The binder covered a surface where a helix lies beside an exposed β-strand in a bacterial transcriptional regulator of the Lrp/AsnC family. All structures and effects on binding described here came from modeling, and none was tested by experiment.

Target sequence: MKEIDALDKKIIQLLTEDGRMSAGKIAEQLNITPPTVRSRIENLITSGFMRIAGLVNAFKAEFLTIAIVGINLEMHQQLDEKIEQISNLSQVHWAAVVTGKYDIIVEIATTEGIRGIYRFLIEDLPRVGGIRSTESFTVMKARNKWLLLQNGLK

Starting sequence of the 70-residue minibinder: DSVEVEIYKDGDFVILTVVLVYGNNRINLGWRYPEAKQADKAERLKEAVENSDPDDSDEIIEALAEVLEQ

A model of the two together, with the target as the first chain:
Amino acid sequence: MKEIDALDKKIIQLLTEDGRMSAGKIAEQLNITPPTVRSRIENLITSGFMRIAGLVNAFKAEFLTIAIVGINLEMHQQLDEKIEQISNLSQVHWAAVVTGKYDIIVEIATTEGIRGIYRFLIEDLPRVGGIRSTESFTVMKARNKWLLLQNGLK
Amino acid sequence: DSVEVEIYKDGDFVILTVVLVYGNNRINLGWRYPEAKQADKAERLKEAVENSDPDDSDEIIEALAEVLEQ
């Protein structure tokens, strides 16, 4: 990935504060041209360095049930393979290989309530294979949690 | 396989926790309700677990889900 420069960082900062800020307004604030801003934003997005998306306030999203799931694999040499497969499951919003008690932690969100969490654990994860054990934690309250819905509201 | 249910107060809130252990899965469910408005819902969830077969995770999940839908 190409290194981002100081102008890229300023553009990112403005979009972090307001993702709907127009290229014209960004250009005005940074004293540069709108075509330059559009080109920089396009490059940031196409290179995968930045994504602009609407986020859902999980704190107010009463139709969503959110859980954190700790996963231990049967074989630790499968970490890269398994996190890839697990991250592709539709309910998984992010996944990480971690240190400590678990091999992988994921965050899931579902519109099906606790039935969705249960199905994830007894159907979706087992289909991936190589899962030794899981422990899930339903989120009862959250602060500052903004959720990127990968599959929309379905 | 096992199920544990606990209900307790934390300030003005009632907390219900359900821990299901089935096979190699440990499922921690929890709800946090304002006592003044929803203490009866926490009790109904507790009763749903207690009236279910503790060895039947499908039944327990379904019983809980039905209360949550009310």

Residues numbered up to 70 belong to the binder, and higher numbers to the target. The binder's third strand paired with the target's strand at T134, S136 and T138, while its second helix lay against I114, R115 and Y118 of the target's helix. Each trial was compared with the template, the best design up to that point.

Trial 1 was I61L+E62L+E66D+E69D, all in the second helix. I61 had rested on I114, R115 and Y118, E62 and E69 had formed salt bridges with R115, and E66 had grazed it. With these changes, the complex was predicted to be much less stable. Both aspartates paired with R115, but L61 and L62 largely lost hold of it, and Y118 lost its hydrogen bonds to S57 and D58. The helix may have seated less well.

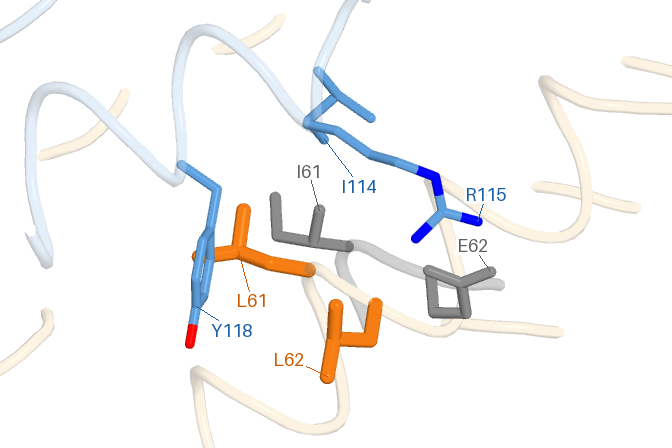
I61L+E62L near target I114, R115 and Y118, with old side chains gray, new ones orange and target residues blue. Throughout, dashed lines are the polar contacts of just the one model drawn; the discussion ignores those that don't recur across predictions.

Trial 2 was N24L+I61Y+L64N. The loop residue N24 had hydrogen-bonded to the backbone of R132, while I61 and L64 covered I114. The model expected greatly diminished binding and could not place the binder reliably. A bulky tyrosine and a polar asparagine plausibly suited the close nonpolar contact poorly.

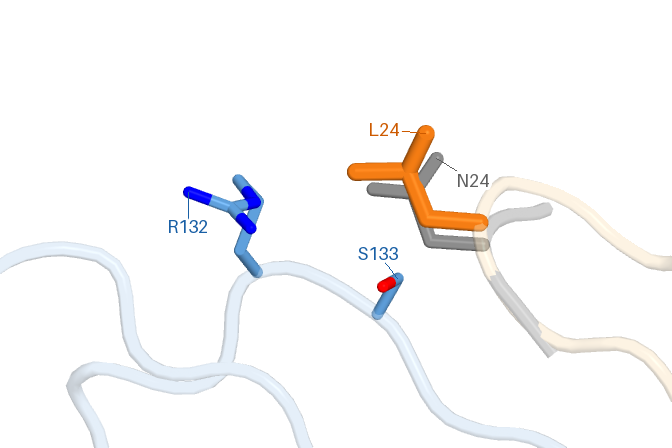
N24L beside target R132 and S133.

Trial 3, R32H+I61P+A65L+E66M, changed a strand residue touching M140 and three helix residues facing I114 or R115. Predicted binding was far worse, with no dependable bound structure. Proline lacks a backbone NH and disrupts the middle of a helix, making P61 a likely contributor.

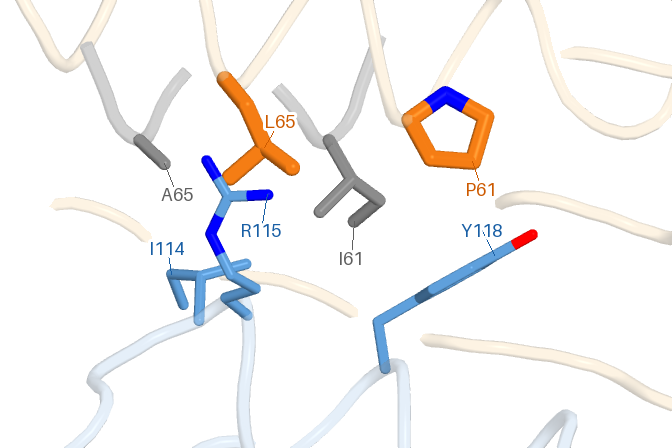
I61P+A65L near target I114, R115 and Y118.

Trial 4 was I15Y+N28Y+R32Q. I15 had brushed M140, N28 had hydrogen-bonded to E135 and the target's backbone, and R32 had sat near the like charge of K141. The computed interaction suffered. Q32 gained a hydrogen bond to K141, but Y15 made no lasting contact and I27 left Y118. Y28 kept the strand pairing without asparagine's additional bonds to the backbone, which may have mattered.

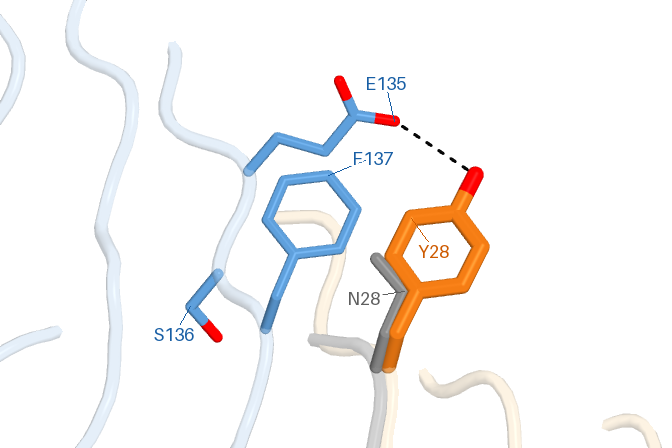
N28Y against target E135, S136 and F137.

Trial 5 was L29F+S57P. L29 had only skimmed I114 and T138, and S57 had hydrogen-bonded to Y118. The variant looked like neither a better nor a worse binder in the model, and was not kept. F29 reached I114 and I117, while P57 touched Y118 without bonding to it and the backbone bond from D58 disappeared. Gains and losses may have canceled.

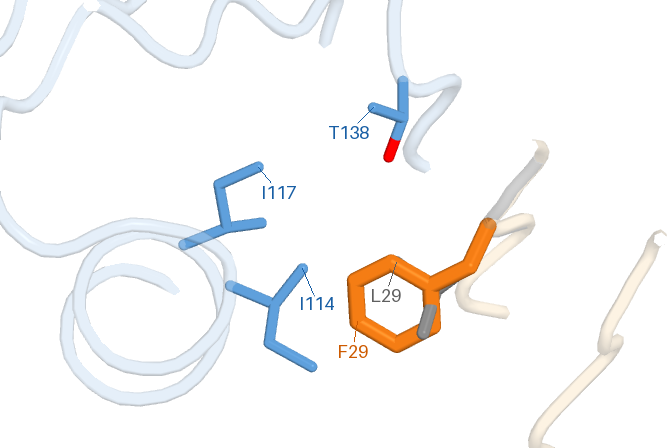
L29F near target I114, I117 and T138.

Trial 6 was A39G+D58A. A39 lay in a loop without steady target contact, and D58 had bonded to Y118 through both side chain and backbone. The complex was predicted to be more stable, and this design became the template. A58 kept the backbone bond and the packing on the ring, while G39 remained out of contact. Removing a charge beside a largely nonpolar surface may have helped, although the glycine could have acted indirectly.

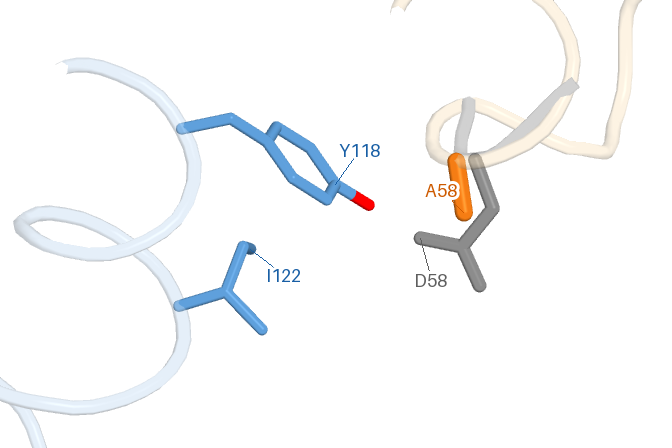
D58A beside target Y118 and I122.

Trial 7 was F13E+Y22R+S57P. In the second strand, F13 had made no lasting contact and Y22 had touched I122, while S57 bonded to Y118. The model expected sharply reduced binding. R22 gained a hydrogen bond to Y118, but those from positions 57 and 58 vanished, and N28 left F137. E13 stayed clear of the target, so any harm it did was presumably to the binder's fold.

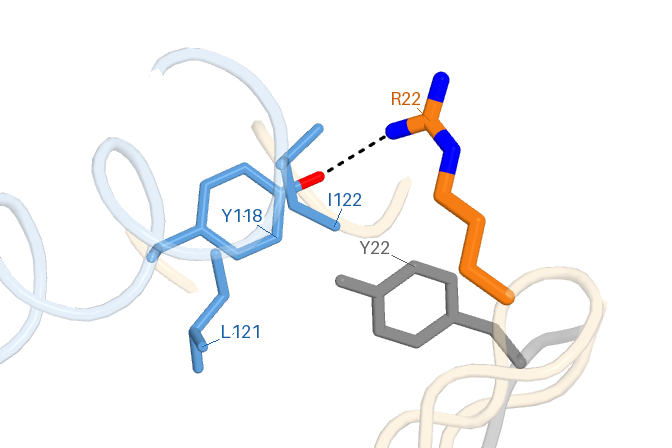
Y22R near target Y118, L121 and I122.

Trial 8, I15V+N28H+I61V, changed the light contact with M140, the asparagine bonded along the target's strand, and the isoleucine facing its helix. Predicted binding was worse. V15 settled on M140, and V61 kept I114 and Y118 but not R115. H28 still bonded to E135 but, like tyrosine, lost an additional bond to the S136 backbone, hinting that asparagine fitted best.

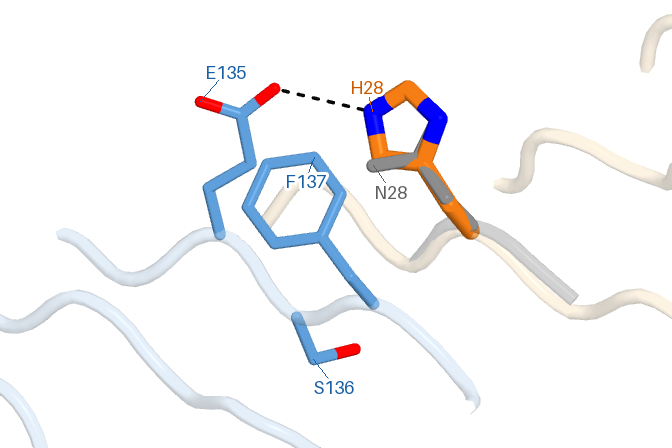
N28H against target E135, S136 and F137.

Trial 9 was L64V+E69F. L64 had touched I114, and E69 had paired with R115. The modeled interaction suffered badly, and the binder's position became uncertain. Valine is shorter than leucine and less favorable in helices, and phenylalanine cannot form a salt bridge, so either could have contributed.

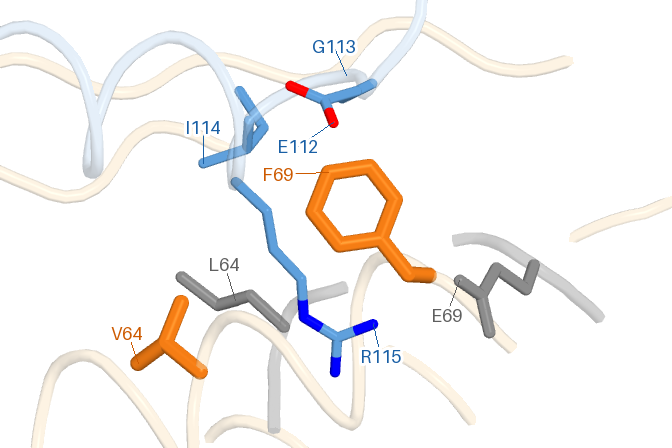
L64V+E69F near target E112, G113, I114 and R115.

Trial 10 was A58L+I61Q+L68P, at helix positions that had covered Y118 and I114. In the model this looked like a much worse binder, with no trustworthy placement. A polar side chain in the nonpolar contact and a proline within the helix were both plausible causes.

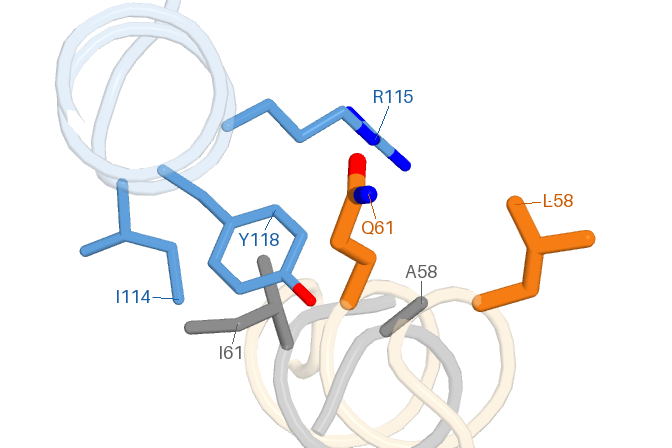
A58L+I61Q near target I114, R115 and Y118, with the variant laid onto the earlier design's pose.

Trial 11 was I27F+I61M. Strand residue I27 had lain against Y118 and L121, with I61 also on Y118. The complex was predicted to be less stable. F27 extended to I122, but Y22 lost that contact and M61 lost R115. The larger ring may simply have displaced a neighbor.

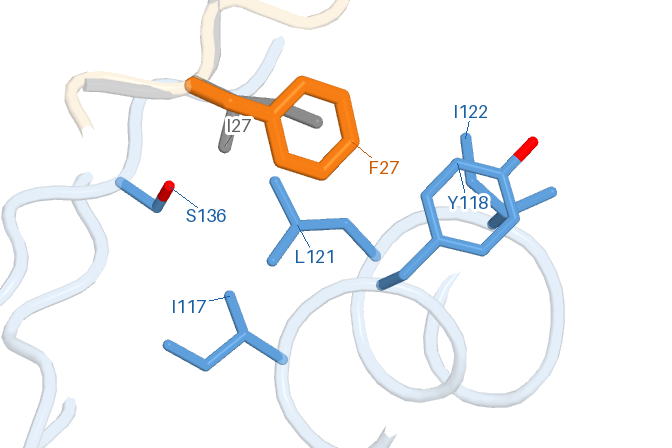
I27F among target I117, Y118, L121, I122 and S136.

Trial 12 was R32E+E62D+A65R+E69Q. R32 had been near K141, both glutamates had paired with R115, and A65 had fitted against I114 and R115. The model expected much weaker binding. E32 formed a salt bridge with K141 and D62 kept one with R115, but Q69 lost contact and R65 left I114. A positive charge beside R115, combined with the loss of an acidic partner, probably outweighed the new bridge.

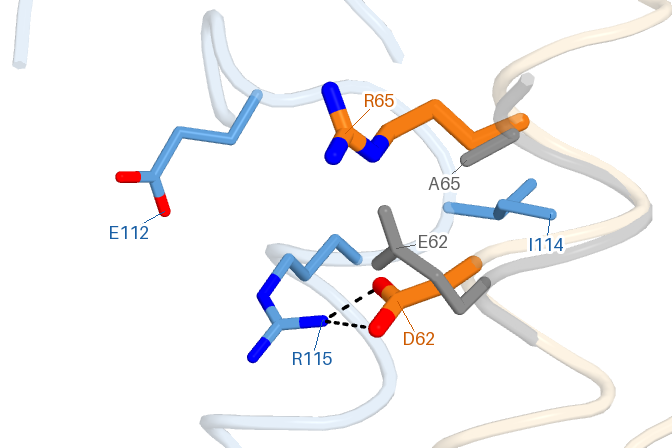
E62D+A65R near target E112, I114 and R115.

Trial 13 was N24D+R32E+A58D. N24 had bonded to the R132 backbone, R32 had touched M140, and A58 had rested on Y118. Computed binding was far worse. E32 again paired with K141 but left M140, and D58 restored the starting charge beside Y118. D24 lost the bond to R132, probably because aspartate cannot donate a hydrogen bond to a backbone carbonyl.

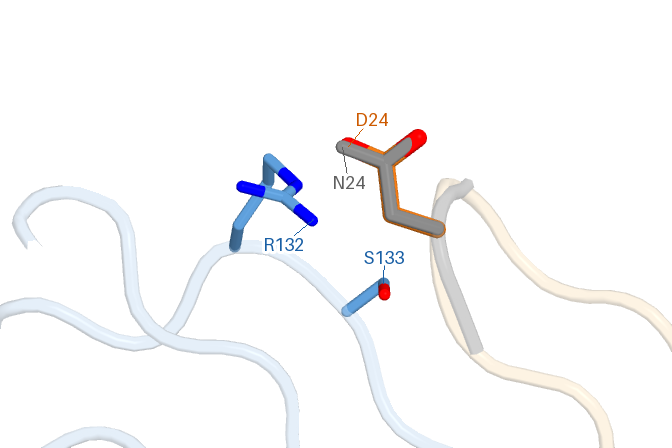
N24D beside target R132 and S133.

Trial 14 was I27L+N28Q+L29Y+L64V. I27 had touched Y118 and L121, N28 had bonded to E135, L29 had skimmed I114, and L64 had rested on it. The predicted interaction suffered greatly. L27 and Y29 both reached I114 and I117, but Q28 lost E135, A58 lost its packing on Y118, and A65 and L68 left I114. The strand's gains seemed to come at the helix's expense.

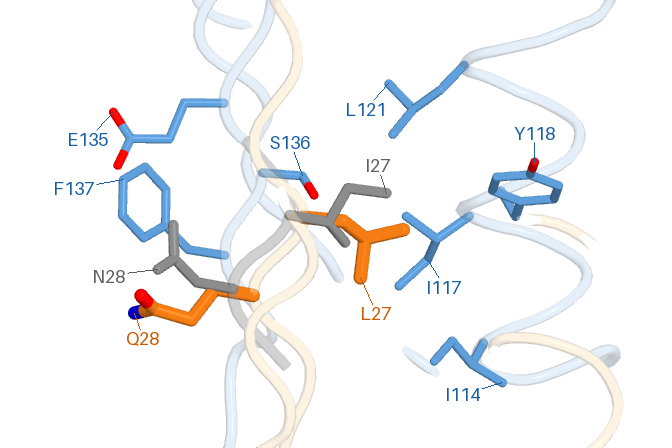
I27L+N28Q near target I114, I117, Y118, L121 and E135 to F137.

Trial 15 was L29S+W31M+R32V+S57Y. L29 and W31 had bordered I114, R32 had touched M140, and S57 had bonded to Y118. The variant looked like a far poorer binder to the model, which found no convincing arrangement. Shrinking both side chains beside I114 may have left it poorly covered.

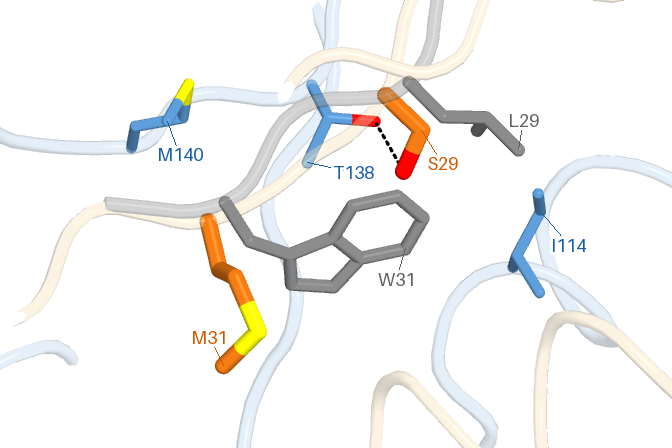
L29S+W31M near target I114, T138 and M140.

Trial 16 was N24D+N25F+L29R. The asparagines had hydrogen-bonded to R132 and T134, and L29 had lain close to I114. The complex was predicted to be much less stable, and its geometry was unresolved. The changes removed side-chain hydrogen-bond donors and put a charge beside a nonpolar patch, either of which could have been costly.

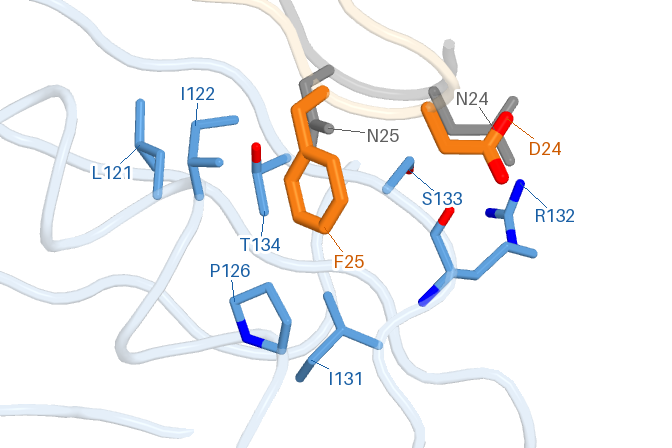
N24D+N25F near target L121, I122, P126 and I131 to T134.

Trial 17, N24I+N25H+I61V, changed the same asparagines bonded to R132 and T134, along with the isoleucine on I114, R115 and Y118. The model expected improved binding, and this design became the template. I24 gave up its side-chain hydrogen bond but lay along I131, R132 and S133. H25 kept a bond to T134, leaned on L121 and bonded to its backbone. These gains apparently outweighed the loss of contact between V61 and R115, Y22 and I122, and I27 and Y118. Since I61V had also appeared in a weaker design, positions 24 and 25 were the likelier source.

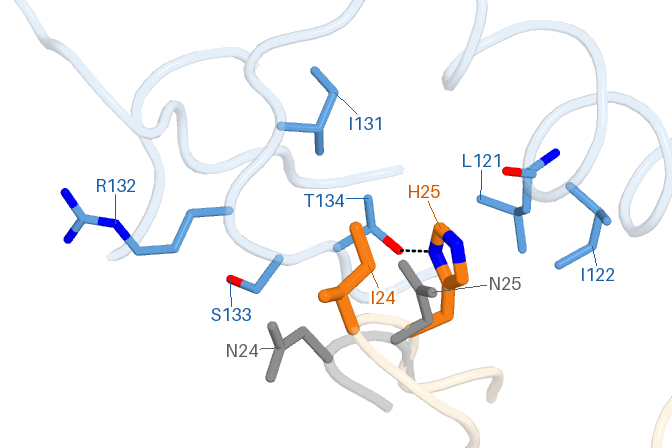
N24I+N25H near target L121, I122 and I131 to T134.

Trial 18 was Y22A+L29F+S57P+E69D. In this template Y22 had no steady contact, L29 touched I114, S57 bonded to Y118, and E69 paired with R115. Predicted binding was better, and the changes were kept. F29 spanned I114 and I117, P57 rested on Y118, D69 retained the salt bridge, and I27 regained Y118, which A22 just brushed. L29F+S57P had been neutral earlier, so the gain probably depended on the accompanying changes or the new template.

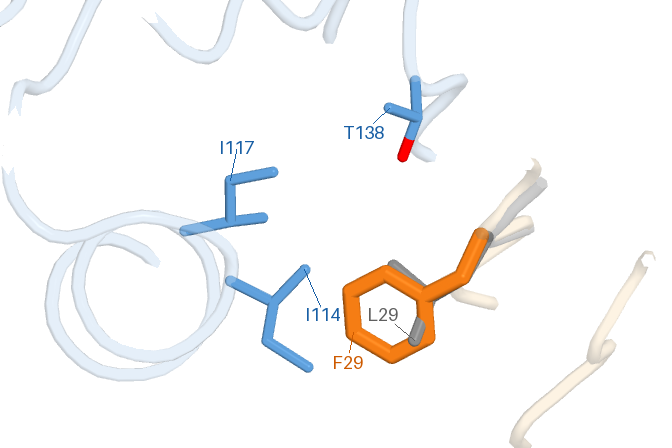
L29F near target I114, I117 and T138.

That design was the best overall, with a confidently modeled interface and far better predicted binding than the start. It carried Y22A+N24I+N25H+L29F+A39G+S57P+D58A+I61V+E69D.

Final sequence: DSVEVEIYKDGDFVILTVVLVAGIHRINFGWRYPEAKQGDKAERLKEAVENSDPDDPAEIVEALAEVLDQ

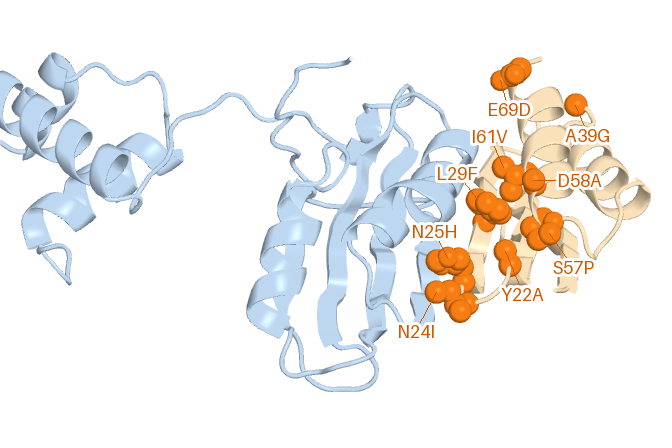
The whole final complex, with the target pale blue, the binder pale orange and side chains that differ from the start as orange spheres.

For this target, the predictions favored a strand paired with T134, S136 and T138, with R26 bridging to E135 and asparagine retained at 28. At the start of that strand they favored isoleucine at 24, along I131 to S133, and histidine at 25, bonding to both L121 and T134.

They also favored nonpolar cover for I114, I117, Y118 and L121, supplied by I27, F29 and W31 on the strand and by compact P57, A58, V61 and A65 with L64 and L68 on the helix. Acidic residues at 62 and 69 complemented R115.

The predictions disfavored designs with proline inside the second helix, large or polar replacements at 61, aspartate at 24 or 58, or a positive charge beside R115. A salt bridge to K141 rescued neither design that had it. Because every trial combined changes, these preferences remained inferences about residues acting together.